Q: What is the target?

A: A Holliday junction resolvase from Clostridia, or possibly one domain of it. Such enzymes cut four-way DNA junctions.

Q: The binder is a nanobody, and both chains are numbered sequentially.

Target: MNSREKGKRGEIEAAHILQQYGFDARRGQQYCGANGDADVIGTPGLHFEIKRNEHLNIEAAMKQSVHDAREGETPVVMHRKNRSEWMVTLRLDDFMKLIGKKE

Starting nanobody: QVQLQESGGGLVQAGGSLRLSCAASGSGFSFVLMGWYRQAPGKEREFVATILLDGAAAYADSVKGRFTISRDNAKNTVYLQMNSLKPEDTAVYYCAVLPFDLRGFKFTKLYWGQGTQVTVSS

Where is the site?

A: It spans the target's Q20 to D24, G42, P44 to L46, F95, M96 and L98 to K101, mostly helix and loop. All structures here are modeled, so every effect on binding is a prediction.

Q: The starting design is the first template. Its CDR2 residue L52 rests against target G45 and L46. Does L52Q reduce predicted binding?

A: Yes, it does. The mutant has no reliable pose, perhaps because a polar amide suits this nonpolar contact poorly.

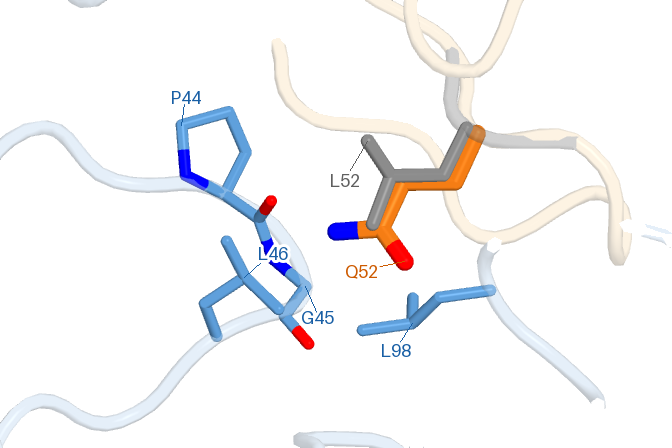
L52Q overlaid on the template's pose near target G45 and L46, with the old side chain gray, the new one orange and target residues blue. Here and below, any dashes link polar atoms that lie close in one sampled model; the text counts only contacts that most of the models share.

Q: In CDR3, L102 only grazes target K101. Is binding preserved with L102A?

A: No, it is predicted to fall, and the placement becomes uncertain. So faint a contact does not readily explain that.

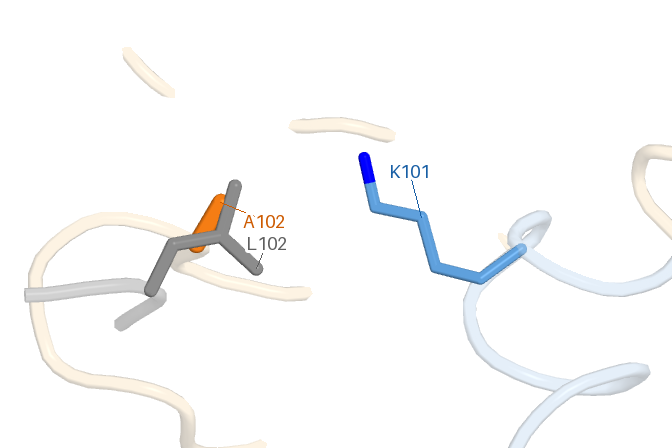
L102A beside target K101.

Q: A58 in CDR2 sits against target P44. Tighter or looser after A58N?

A: Looser, in the model. No dependable pose emerges, leaving the cause unclear.

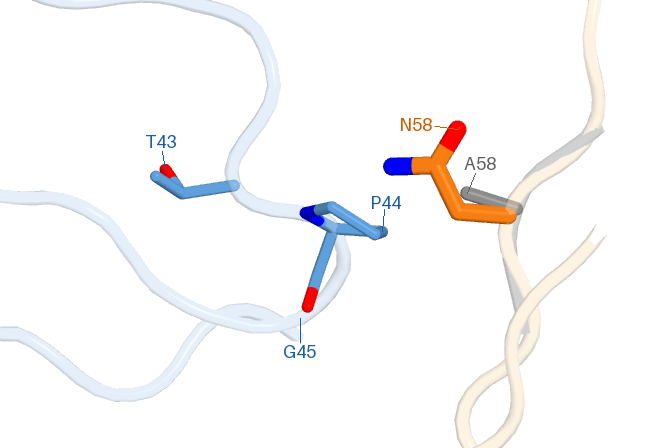
A58N overlaid on the template's pose near target T43, P44 and G45.

Q: F107 in CDR3 lies against target Y21. What is the verdict on F107H?

A: Looser predicted binding, without a settled pose. Histidine's smaller, more polar ring may be a poorer partner for the tyrosine.

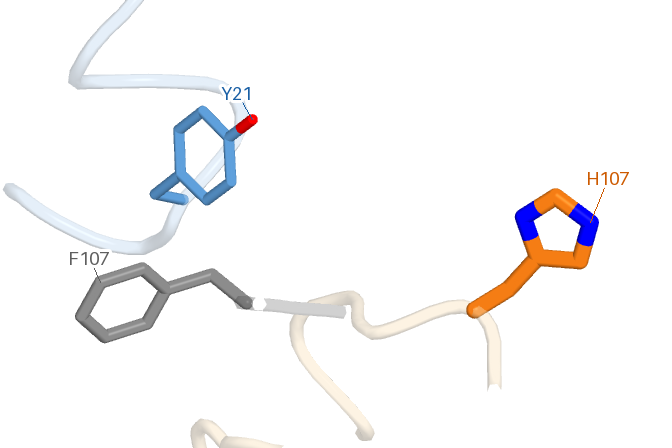
F107H overlaid on the template's pose beside target Y21.

Q: S30 in CDR1 hydrogen-bonds to the backbone of target I99. Should S30R be avoided?

A: Yes, computed binding drops and the pose is doubtful. A long arginine probably cannot reproduce the short hydroxyl's bond.

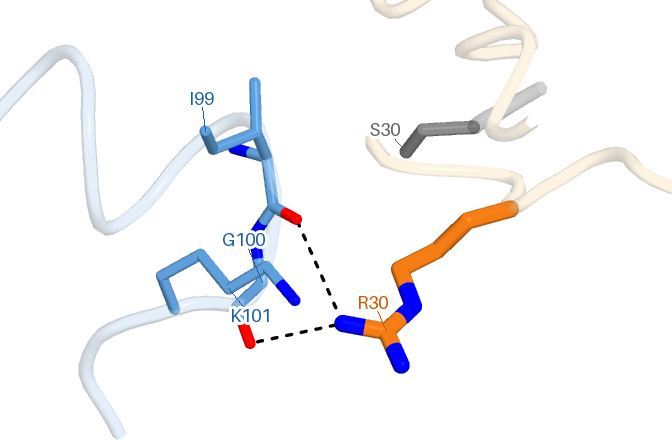
S30R near target I99, G100 and K101.

Q: F100 in CDR3 leans on target I99. Does F100M reduce binding?

A: The prediction is that it does, and no convincing complex forms. Methionine is hydrophobic too, so the ring's shape may matter.

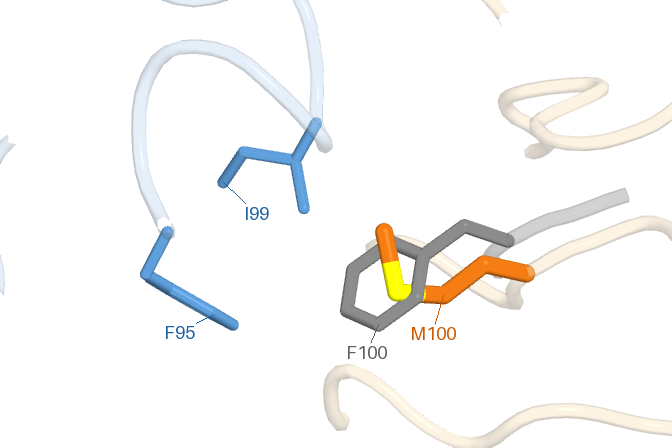
F100M near target F95 and I99.

Q: Back to the nanobody's L52, against target G45 and L46. Is binding preserved with L52S?

A: No, modeled binding is reduced, with no secure placement. Serine and glutamine differ in size but are both polar, suggesting a need for a hydrophobic side chain.

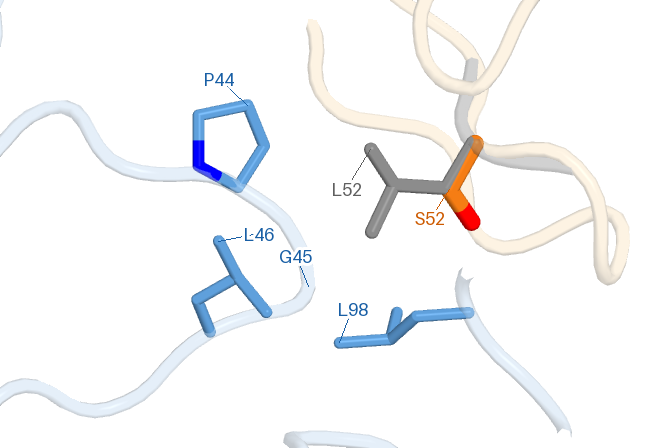
L52S overlaid on the template's pose near target G45 and L46.

Q: The nanobody's own L98, in CDR3, contacts target Y21. Tighter or looser after L98I?

A: Predicted looser, and the pose is unresolved. Isoleucine branches nearer the backbone, which may spoil the fit.

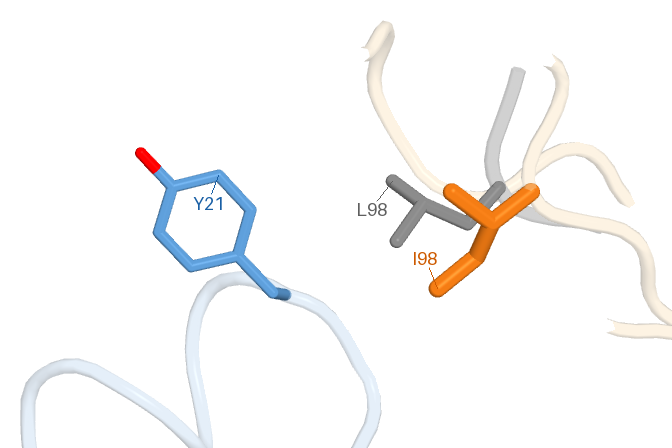
L98I beside target Y21.

Q: F105 in CDR3 meets target F95. Your verdict on F105L?

A: Looser, by prediction, with no trustworthy pose. Leucine may be unable to replace a contact between aromatic rings.

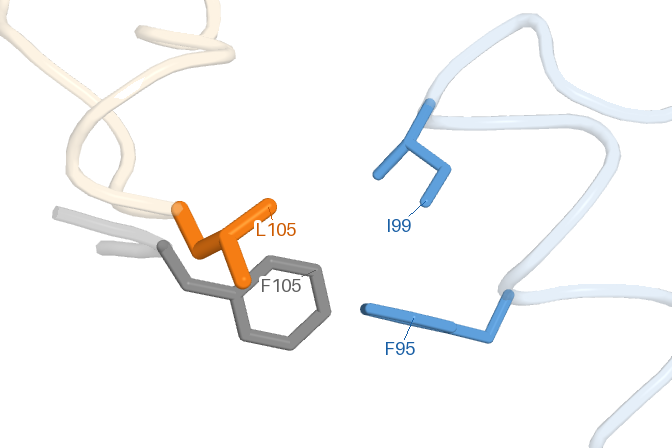
F105L near target F95 and I99.

Q: Should F107S be avoided, given that F107 lies against target Y21?

A: Yes, expected binding drops and the placement is unclear. Like histidine, serine probably offers the tyrosine too little nonpolar surface.

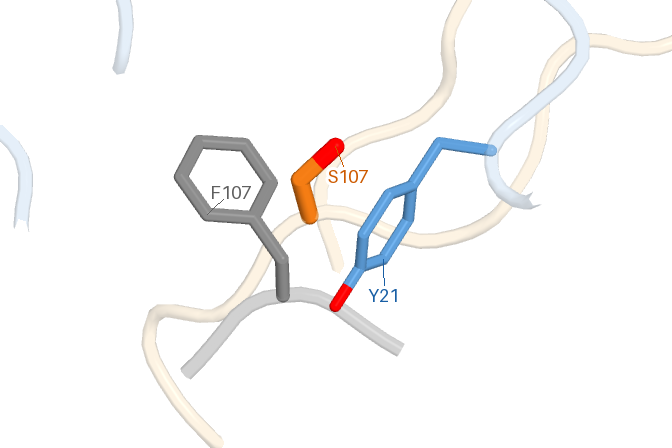
F107S beside target Y21.

Q: Does F105H, which replaces the ring touching target F95, reduce binding?

A: Yes, in the model, and the pose is unreliable. Taken with leucine, this suggests a preference for a ring that is both large and nonpolar.

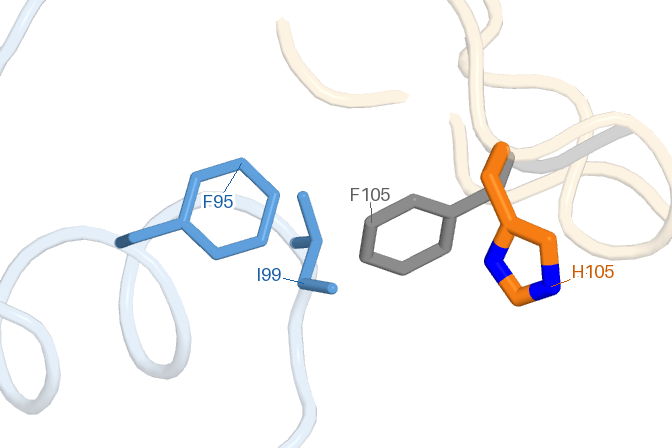
F105H overlaid on the template's pose near target F95 and I99.

Q: The nanobody's L98 contacts target Y21. Is binding preserved with L98E?

A: No, it is predicted to weaken, without a clear pose. Burying a charge is usually costly, though the isoleucine result implies shape counts too.

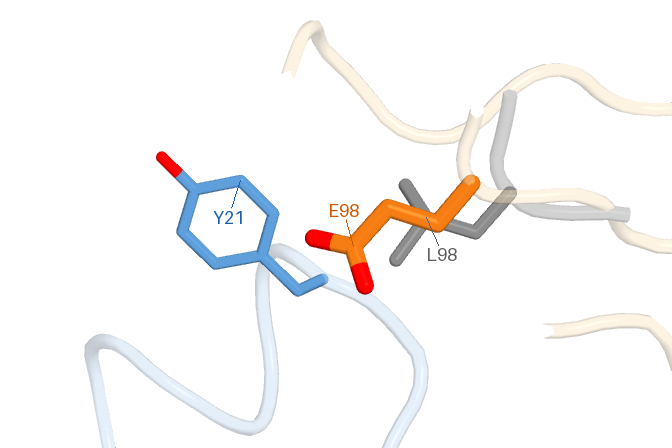
L98E beside target Y21.

Q: K109 in CDR3 has no consistent contact with the target. Tighter or looser after K109D?

A: Much tighter, by prediction, and this mutant becomes the template. D109 has no consistent contact either, so contacts cannot explain the gain. The charge reversal might influence the loop's shape or the overall electrostatics.

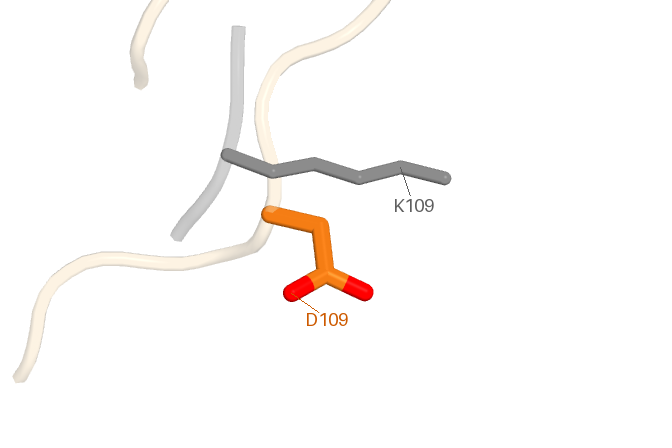
K109D, with no target residue close enough to show.

Q: In this template, A58 still sits against target P44. What is the verdict on A58D?

A: Tighter predicted binding, so it joins K109D in the template. D58 keeps the P44 contact but lies near the like charge of target D24, so the gain has no obvious explanation. The similarly sized asparagine lost ground, but on a different template, so charge cannot be singled out.

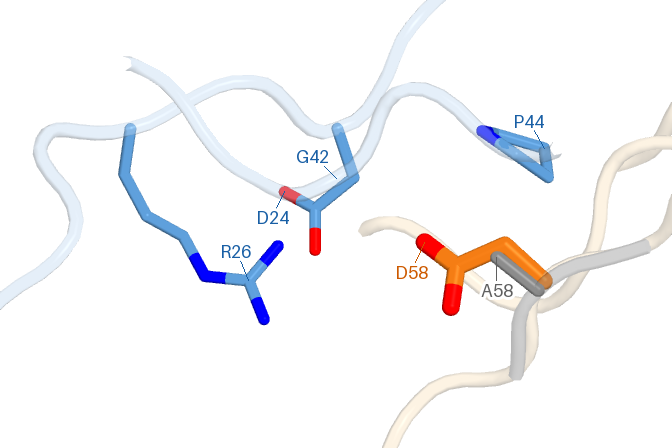
A58D among target D24, R26, G42 and P44.

Q: Next door, A57 just brushes target P44. Should A57F be avoided?

A: No, it boosts computed binding and is added to the template. F57 also only brushes P44, leaving the reason open.

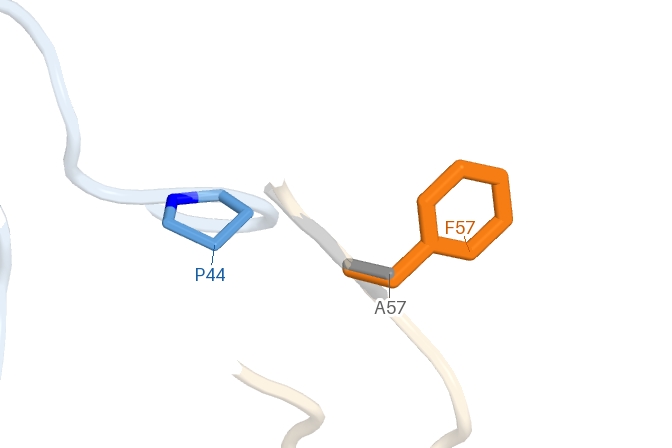
A57F beside target P44.

Q: F100 now touches both target F95 and I99. Does F100M reduce binding in this template?

A: Yes, the predicted drop is large. M100 keeps I99 but loses F95. The nanobody's F105 picks up target I99 and F107 picks up target Y21, while V32 loses target L98. The phenyl ring seems to span two hydrophobic residues in a way methionine cannot.

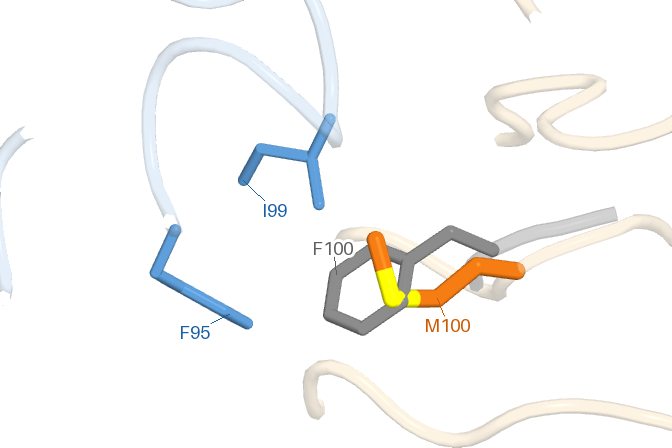
F100M near target F95 and I99.

Q: L53 in CDR2 lightly skims target L98, I99 and G100. Is binding preserved with L53R?

A: Yes, essentially preserved in the model, and the template keeps leucine. R53 settles against target G100. The position probably lies at the rim, where a charge can stay in water.

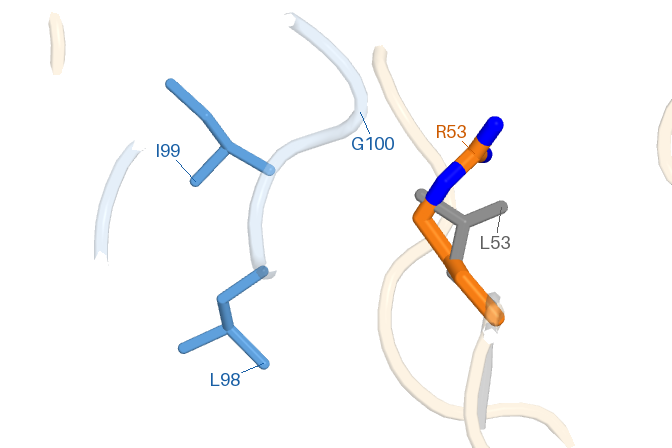
L53R near target L98, I99 and G100.

Q: Which design is best overall?

A: The A57F/A58D/K109D nanobody, with a confidently modeled interface and predicted binding far better than at the start.

Its sequence: QVQLQESGGGLVQAGGSLRLSCAASGSGFSFVLMGWYRQAPGKEREFVATILLDGAFDYADSVKGRFTISRDNAKNTVYLQMNSLKPEDTAVYYCAVLPFDLRGFKFTDLYWGQGTQVTVSS

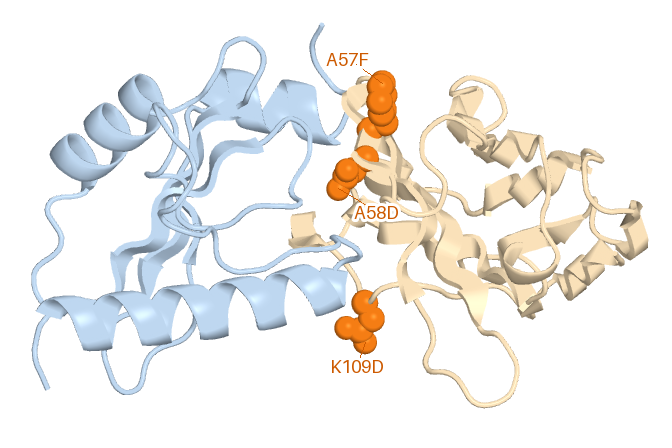
The final complex, with the target pale blue, the nanobody pale orange and the changed side chains as orange spheres.

Q: What does this target want from a binder?

A: The predictions favor a largely hydrophobic face. Phenylalanines at nanobody positions 100 and 105 cover target F95, with F100 also reaching I99. Leucines at 98 and 110 meet target Y21, and L33 and L52 meet target F23, with L52 also on L46. The nanobody's S30 and Y37 hydrogen-bond to the backbone of target I99 and G22, respectively.

The predictions also favor aspartate at nanobody positions 109 and 58 and phenylalanine at 57, for reasons the contacts do not reveal, while 53 tolerates arginine. They favor keeping L102 and F107, and avoiding polar replacements at 52, 98, 105 and 107 or arginine at 30. Even the conservative L98I, F100M and F105L lower predicted binding, so shape appears to matter alongside hydrophobicity.